# Substitutions in an antibody Fv directed at a RelE/ParE family toxin

## The starting design

The starting design was an antibody Fv modelled against a type II toxin-antitoxin system RelE/ParE family toxin from an unclassified Psychrobacter. All structures and binding outcomes here were computed, not measured.

Target sequence: MSFRLLISEQAEQDMIELAHWYESQQVGLGNRFIDELENTFKIIQNTPQIYVVVYRDVRRGLLRKFPVMVLYLIDNHTIQVIAIMHASRNPLRWQDRVDV

Starting Fv: VH: QVQLQQSGPELVRPGASVKISCKASGYTNIDGKMNWVKQRPGQGLEWIGWINTDNGDTKYNEKFKGKATLTVDKSSSTAFMQLSSLTSEDSAVYFCATQGLIKRLYWGQGTTVTVSS VL: DIVMTQAAFSNPVTLGTSASISCRSSKSLVSDKGYNSLYWYLQRPGQSPQLLIYRGSLLMSGVPDRFSGSGSGTDFALRISRVEAEDVGVYYCGQALDDSFTFGTGTKLELK

Backbone model:
Amino acid sequence: MSFRLLISEQAEQDMIELAHWYESQQVGLGNRFIDELENTFKIIQNTPQIYVVVYRDVRRGLLRKFPVMVLYLIDNHTIQVIAIMHASRNPLRWQDRVDV
Amino acid sequence: QVQLQQSGPELVRPGASVKISCKASGYTNIDGKMNWVKQRPGQGLEWIGWINTDNGDTKYNEKFKGKATLTVDKSSSTAFMQLSSLTSEDSAVYFCATQGLIKRLYWGQGTTVTVSS
Amino acid sequence: DIVMTQAAFSNPVTLGTSASISCRSSKSLVSDKGYNSLYWYLQRPGQSPQLLIYRGSLLMSGVPDRFSGSGSGTDFALRISRVEAEDVGVYYCGQALDDSFTFGTGTKLELK
């Protein structure tokens, strides 16, 4: 049974910025990043608890071919993506998105 | 792979109704929106509306209110569009298109509806 | 309602030369987050539309780099350098700024 996948405005902006950056580094790299991101979302929807909790209830998924993490919550058959960031980024860059 | 399979061609008489089906497979359902688009021969694309396949919510292009009715069978993940009171203006190819990340549309193969006396 | 305007035909082009297709929106397509909610599709005869460019200038995977998108706000262009025979078809711009879609009227790319 697949979970519903919701992406916040900030997480969508994260993805847009990463896609733009990757495309500026190499033509086509932005779209390849999007493809791997979609694959990671499929993994999360199929097995929502597959990735470990890293801060409160936030789970941290990792893309296979990019140094990018997907930060998400699980609630009532809904997956909420709160951040999509370089895996080495300072946790303070996203932790305040859950302290609301 | 994400694939959308639509029902086959329809030949119908004026004044009748027709119901077209669309089933998505291999796709993660981000926001759950299934869009429908009309294209008359030699003409452009007209957005009809979407249905949320998770909860049945709809949004319609005002032009198609009263003409098109969108429904979903949640158990089979099959979306339907019914066109009522058919006229020759309804003769077209109708596409379903699932909405994914970045609002990318994944399109079905199209269903040709021909309204003929 | 947002209106998307395209000329029905491009200027005819010779194989190997450049083509440019314009799209104008009645309203700025710049989102609150600063991206253009503008898409370019190619439709070949008997096929579903193919997304080429999203967000005005980002190419979809597998789209040749001779395709490029430019513009911002209300004025956009799709440029094809070194047109090939496989590029023939109808090009649609589309917007998805609101919780809906609006397509341009389509521009047919013609070869001389």

Numbering runs sequentially along each chain. Antibody residues are marked heavy or light, and all others belong to the target.

The Fv lay across a largely helical surface. In CDR-H3, heavy L101 rested against target I7, M15, L37, E38 and F41, with heavy I102 beside M15. In CDR-L2, light R55 formed a salt bridge with E12, and light L58 met H20 and E23. Heavy D54 paired with R4 on a target strand.

## Step 1: heavy T28->E and Y106->R

Heavy T28, in CDR-H1, touched target K42, while heavy Y106, in CDR-H3, hydrogen-bonded to E38. The substitutions were predicted to be tolerated, leaving the lead unchanged. Heavy R106 formed a salt bridge with E38, but heavy E28 left K42 and only grazed S2, so gain and loss may have cancelled.

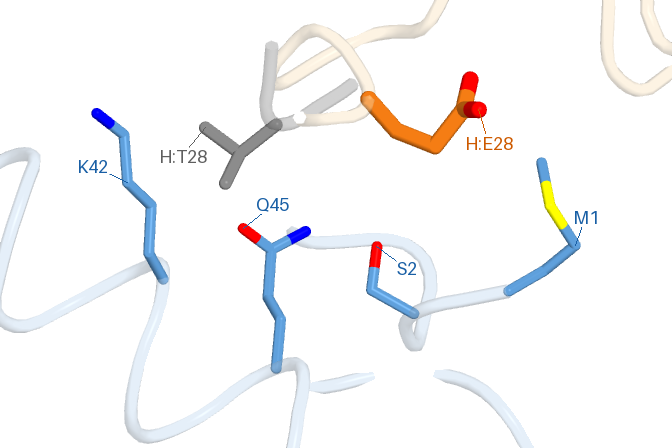
Heavy T28->E near target S2, K42 and Q45, with the old side chain gray, the new one orange and target residues blue. Throughout, dashed lines are the polar contacts of just the one model drawn; the text counts only contacts that most of the models share.

## Step 2: heavy T28->Q, light R55->Y and L58->I

Heavy T28 lay against target K42, light R55 against E12 and I16, and light L58 against H20 and E23. This combination was predicted to be strongly advantageous and became the current lead.

Heavy Q28 added a hydrogen bond to N46. Light Y55 gave up the salt bridge but covered I16 and H20, with a backbone hydrogen bond to the latter. Light I58 extended to A19, G30 and N31. Elsewhere, heavy I102 and R104 reached I34, and heavy R104 paired with E38 as heavy Y106 released it. Broader coverage of the helices probably helped, although no substitution was isolated.

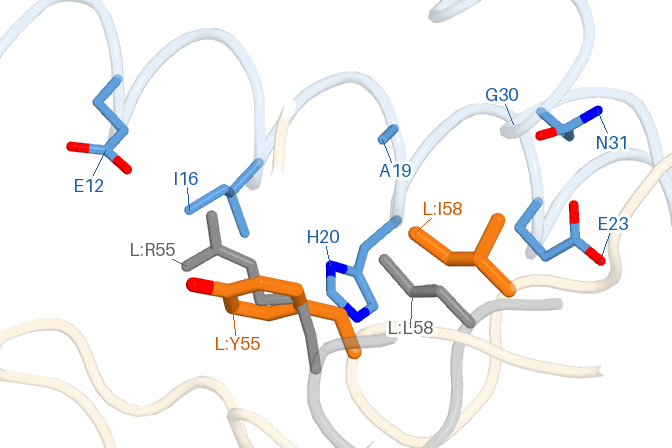
Light R55->Y and L58->I with target E12, I16, A19, H20, E23, G30 and N31.

## Step 3: heavy L101->V and Y106->W

Heavy L101 contacted target M15, I34, L37, E38 and F41, whereas heavy Y106 now only brushed D35 and E38. The prediction was that both changes were tolerated, and the lead stood. Heavy V101 retained just E38 and F41, and heavy W106 made no lasting contact. Leucine's full reach was apparently dispensable.

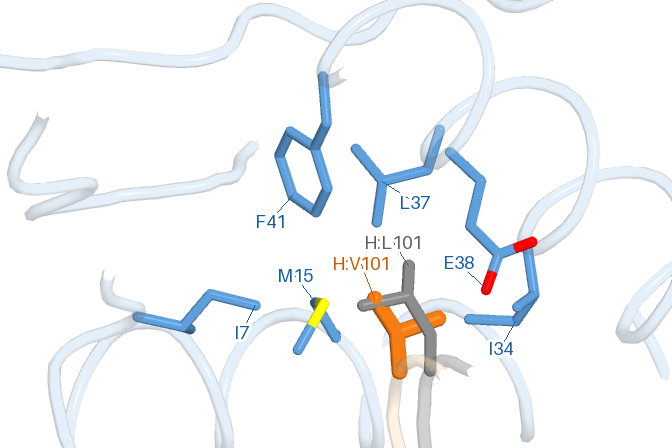
Heavy L101->V among target I7, M15, I34, L37, E38 and F41.

## Step 4: heavy L101->K and light K33->N

Heavy L101 occupied the hydrophobic patch around target F41, and light K33, in CDR-L1, touched Q13. The pair was predicted to be damaging. Light N33 gained a hydrogen bond to Q13, but heavy K101 touched only I7. A charged amine probably suited that patch poorly.

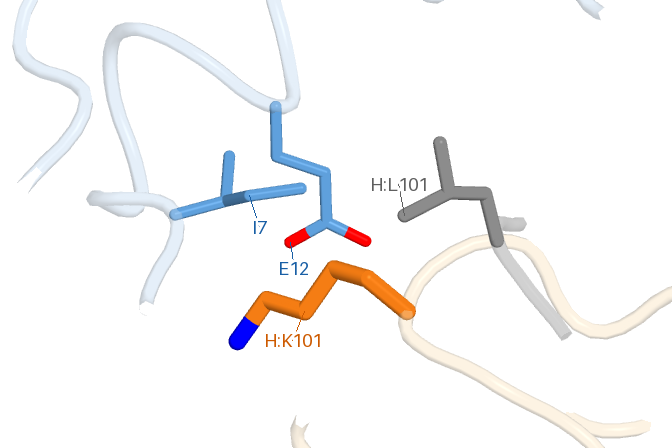
Heavy L101->K near target I7 and E12, with the earlier binder overlaid on the new pose.

## Step 5: heavy Q28->I and I102->V, light Y35->D

Heavy Q28 contacted target K42 and N46, heavy I102 met M15 and I34, and light Y35, in CDR-L1, spanned I16, E17 and H20. Predicted to be tolerated, these substitutions were not carried forward. Heavy I28 touched E38 and K42, heavy V102 kept both partners, and light D35 retained only I16. Neither the N46 bond nor the ring of light Y35 seemed essential.

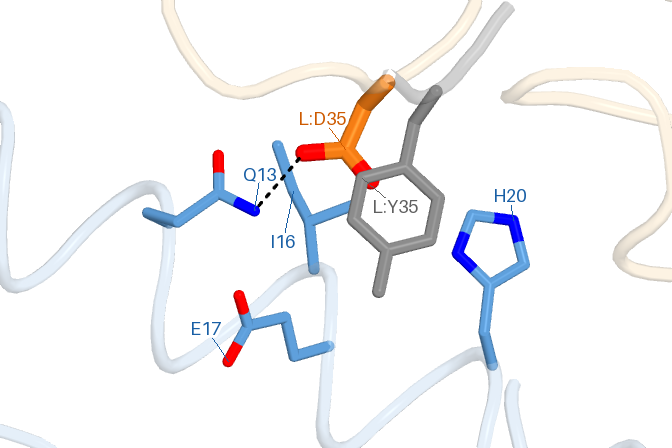
Light Y35->D beside target Q13, I16, E17 and H20.

## Step 6: heavy Y106->F and light I58->L

Heavy Y106 sat at the interface margin, while light I58 touched target A19, H20, E23, G30 and N31. The pair was predicted to be tolerated, so the lead remained. Heavy F106 stayed clear of the target, and light L58 lost G30 and N31. This suggested that isoleucine contributed little of the gain in step 2.

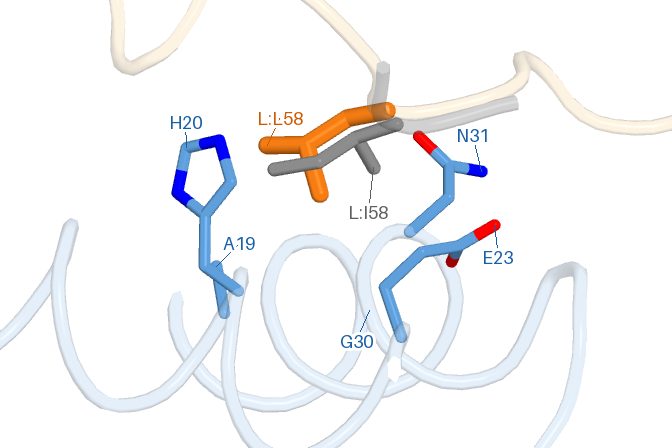
Light I58->L with target A19, H20, E23, G30 and N31.

## Step 7: heavy I102->N and R104->K, light Y35->R

Heavy I102 touched target M15 and I34, and light Y35 covered I16, E17 and H20. Heavy R104 hydrogen-bonded to N31, leaned on I34 and formed salt bridges with D35 and E38. The set was predicted to be severely damaging, and no reliable complex emerged. Asparagine may have suited the hydrophobic site poorly, and lysine lacks arginine's broad hydrogen-bonding group.

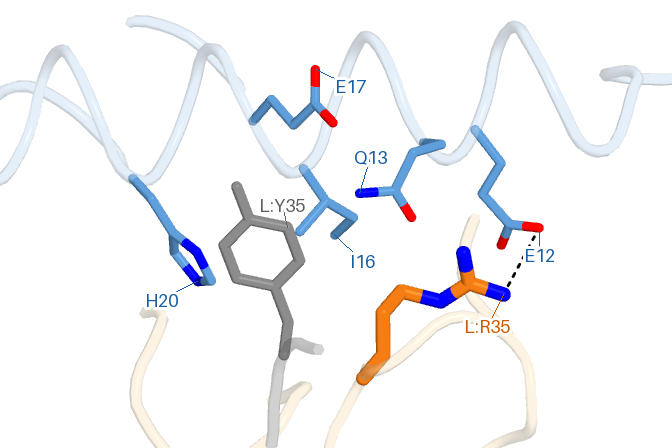
Light Y35->R near target E12, Q13, I16, E17 and H20.

## Step 8: heavy L101->F, light Y54->L and L59->I

Heavy L101 lay in the target's F41 patch, framework residue light Y54 hydrogen-bonded to N31, and light L59 contacted E23 and V27. Predictions marked the changes as severely damaging. With the binding arrangement uncertain, crowding by phenylalanine and loss of the tyrosine hydroxyl were only possible explanations.

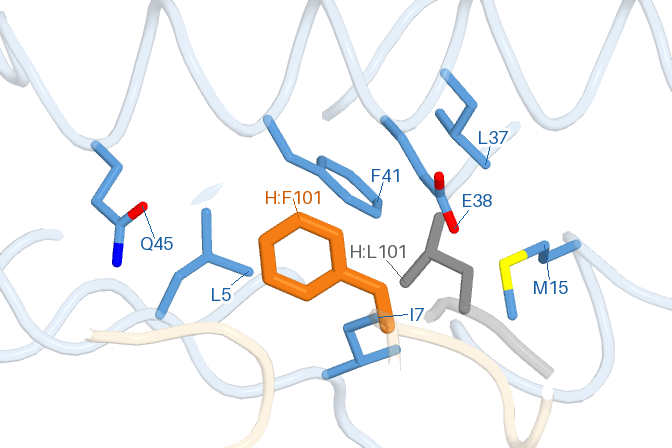
Heavy L101->F with target L5, I7, M15, L37, E38, F41 and Q45.

## Step 9: heavy D54->Q and Q99->N

Neither heavy D54, in CDR-H2, nor heavy Q99, in CDR-H3, consistently touched the target in the current lead. Their replacement was predicted to be advantageous, and both substitutions were kept. Heavy Q54 only skimmed R4 and heavy N99 made no contact, but heavy Y27 now met K42 and hydrogen-bonded to Q45. The benefit may have come indirectly, through loop positioning.

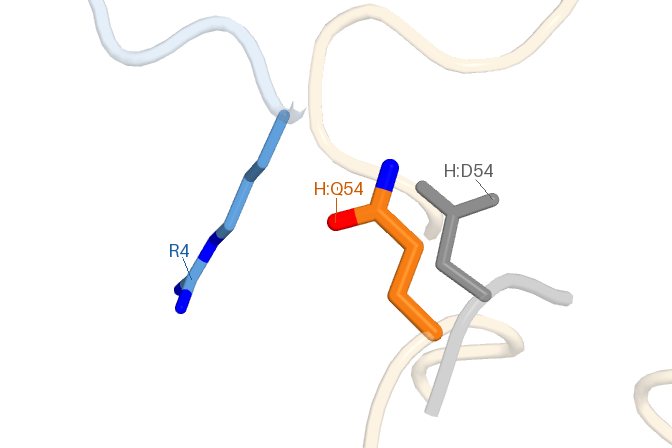
Heavy D54->Q beside target R4.

## Step 10: light Y35->L, Y54->A and I58->Y

Light Y35 covered target I16, E17 and H20, light Y54 bonded to N31, and light I58 sat between the helices bearing H20 and N31. Together the substitutions were predicted to be severely damaging. The Fv could not be placed reliably. Alanine necessarily removed the side-chain bond to N31, and light Y58 may have been too bulky.

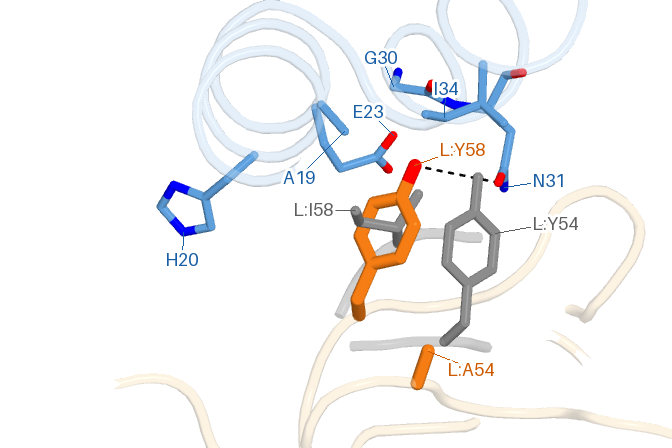
Light Y54->A and I58->Y near target A19, H20, E23, G30, N31 and I34.

## Step 11: heavy I30->L and Y106->L, light Y54->N

Heavy I30, in CDR-H1, touched target E38, heavy Y106 grazed it, and light Y54 engaged N31. This variant's changes were predicted to be severely damaging, leaving no dependable model. Every replacement of light Y54 had now accompanied a large decline, which implicated the tyrosine without isolating it.

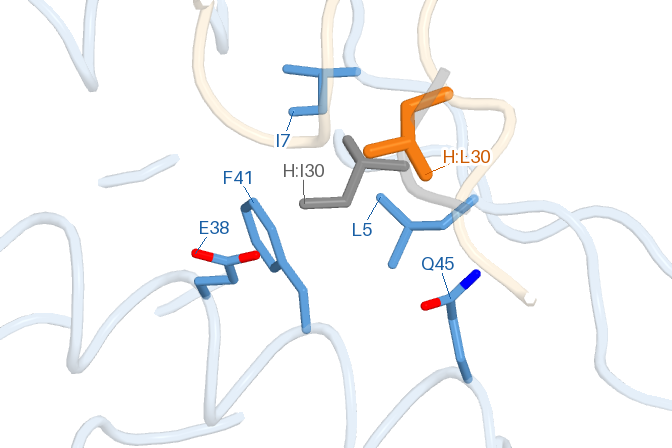
Heavy I30->L with target L5, I7, E38, F41 and Q45.

## Step 12: heavy N55->T and light Y55->R

Heavy N55, in CDR-H2, brushed target R4, while light Y55 lay over I16 and H20. The predicted effect was severely damaging, with the complex poorly defined. Since heavy N55 was peripheral, the return to arginine at light 55 was the likelier cause.

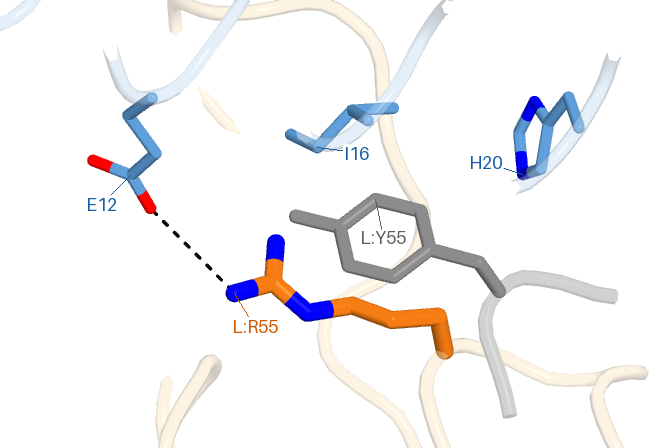
Light Y55->R beside target E12, I16 and H20.

## Step 13: heavy R104->M, light D32->S and Y55->R

Heavy R104 paired with target D35 and E38, light D32 had no persistent partner, and light Y55 covered I16 and H20. These substitutions were predicted to be severely damaging, and the placement was again unreliable. Methionine cannot form salt bridges, which probably compounded the loss of the tyrosine.

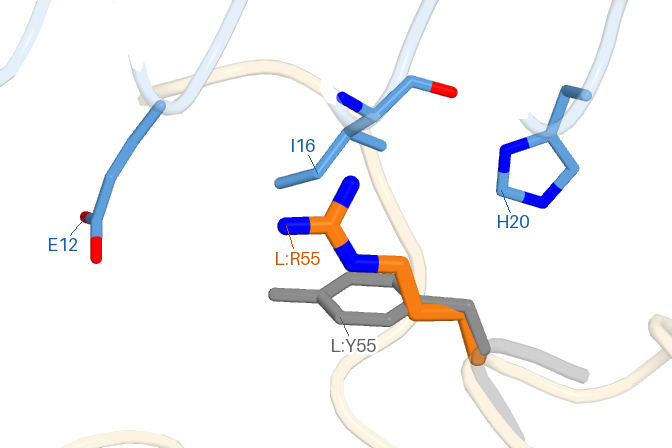
Light Y55->R near target E12, I16 and H20, with the variant overlaid on the earlier design's pose.

## Step 14: heavy I102->V, light Y35->I and M60->L

Heavy I102 touched target M15, I16 and I34, light Y35 met I16, E17 and H20, and light M60 grazed N31. The combination was predicted to be damaging. Heavy V102 lost I16, light I35 lost E17, and light L60 stayed marginal. Hydrogen bonds from heavy Y27 and light Y55 also disappeared. Because valine had been tolerated in step 5, several small losses may have accumulated.

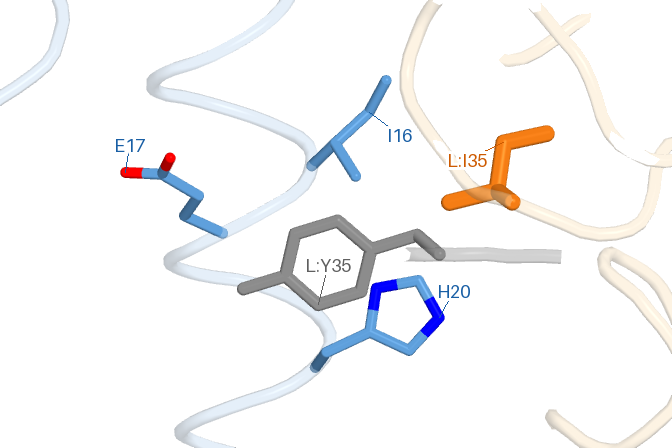
Light Y35->I with target I16, E17 and H20.

## Step 15: heavy R104->Y and Y106->F, light Y55->E

Heavy R104 bound target N31, D35 and E38, heavy Y106 brushed E38, and light Y55 contacted I16 and H20. Replacing them was predicted to be severely damaging. Neither new aromatic residue held the target, and light E55 kept its neighbors but lost the backbone hydrogen bond. Losing the positive charge opposite the acidic helix probably contributed.

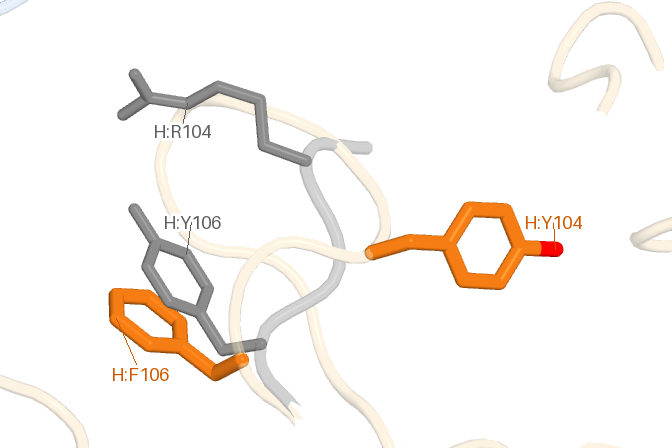
Heavy R104->Y and Y106->F, with the earlier binder overlaid on the new pose and no target residue near enough to draw.

## Step 16: heavy G100->N and L101->V

Heavy G100, in CDR-H3, had no regular target contact, while heavy L101 touched M15, I34, L37, E38 and F41. The pair was predicted to be advantageous and gave a new lead. Heavy N100 and Y27 hydrogen-bonded to E38, heavy V101 settled against I7 and F41, and heavy D31 paired with R4. Valine had been merely tolerated in step 3, so asparagine, or the combination, probably supplied the gain.

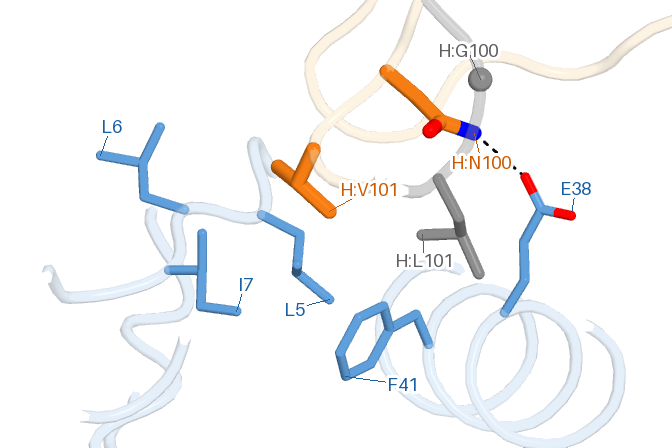
Heavy G100->N and L101->V near target L5, L6, I7, E38 and F41, with the earlier binder overlaid on the new pose.

## Step 17: heavy N100->D, I102->L and R104->K

Heavy N100 bonded to target E38, heavy I102 touched M15, I34, E38 and F41, and heavy R104 engaged N31, D35 and E38. The substitutions were predicted to be severely damaging. Heavy D100 placed negative charge beside E38, heavy L102 kept only I34, and heavy K104 lost the salt bridges. Repulsion and poorer fit probably acted together.

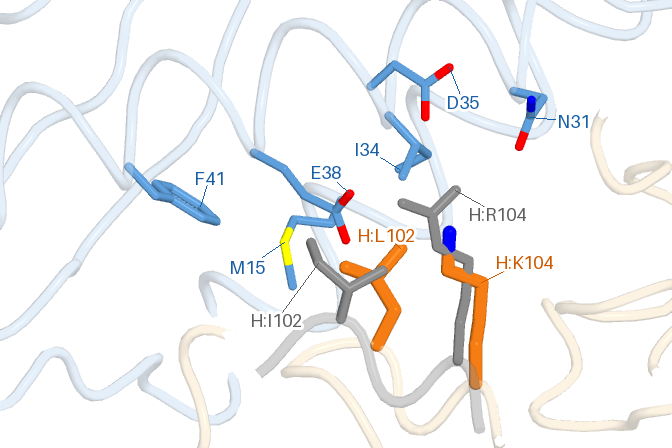
Heavy I102->L and R104->K with target M15, N31, I34, D35, E38 and F41.

## The final design

The best design came from step 16, with predicted binding far better than at the start and a confidently modelled interface. It carried heavy T28->Q, D54->Q, Q99->N, G100->N and L101->V, with light R55->Y and L58->I.

Final Fv: VH: QVQLQQSGPELVRPGASVKISCKASGYQNIDGKMNWVKQRPGQGLEWIGWINTQNGDTKYNEKFKGKATLTVDKSSSTAFMQLSSLTSEDSAVYFCATNNVIKRLYWGQGTTVTVSS VL: DIVMTQAAFSNPVTLGTSASISCRSSKSLVSDKGYNSLYWYLQRPGQSPQLLIYYGSILMSGVPDRFSGSGSGTDFALRISRVEAEDVGVYYCGQALDDSFTFGTGTKLELK

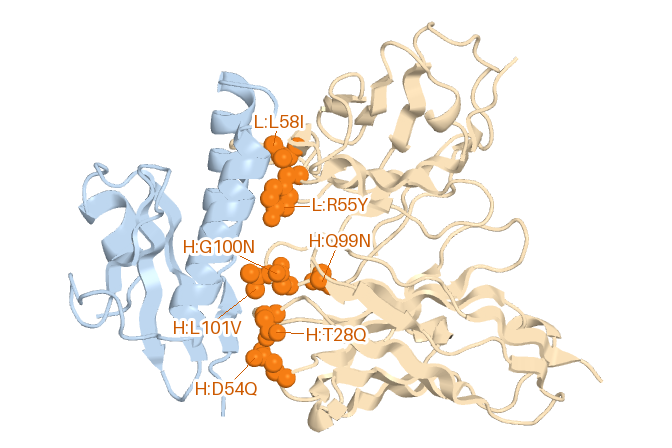
The final complex, with the target pale blue, the binder pale orange and side chains differing from the start as orange spheres.

## What the target wants

The predictions favored hydrogen-bond donors and positive charge opposite target D35 and E38, supplied by heavy Y27, N100 and R104. On the hydrophobic patch of I7, M15, I34 and F41, they favored valine or leucine at heavy 101 and isoleucine at heavy 102. Tyrosines were preferred at light 54, facing N31, and light 55, facing I16 and H20, while light 58 accepted isoleucine or leucine. At the edges, heavy D31 paired with R4 and heavy K103 with E12. Heavy 28 and 106 were comparatively permissive.

The predictions disfavored charged or polar residues in the hydrophobic patch, an acid at heavy 100, and replacement of heavy R104, light Y54 or light Y55. These remain inferences, since every substitution was tested alongside others.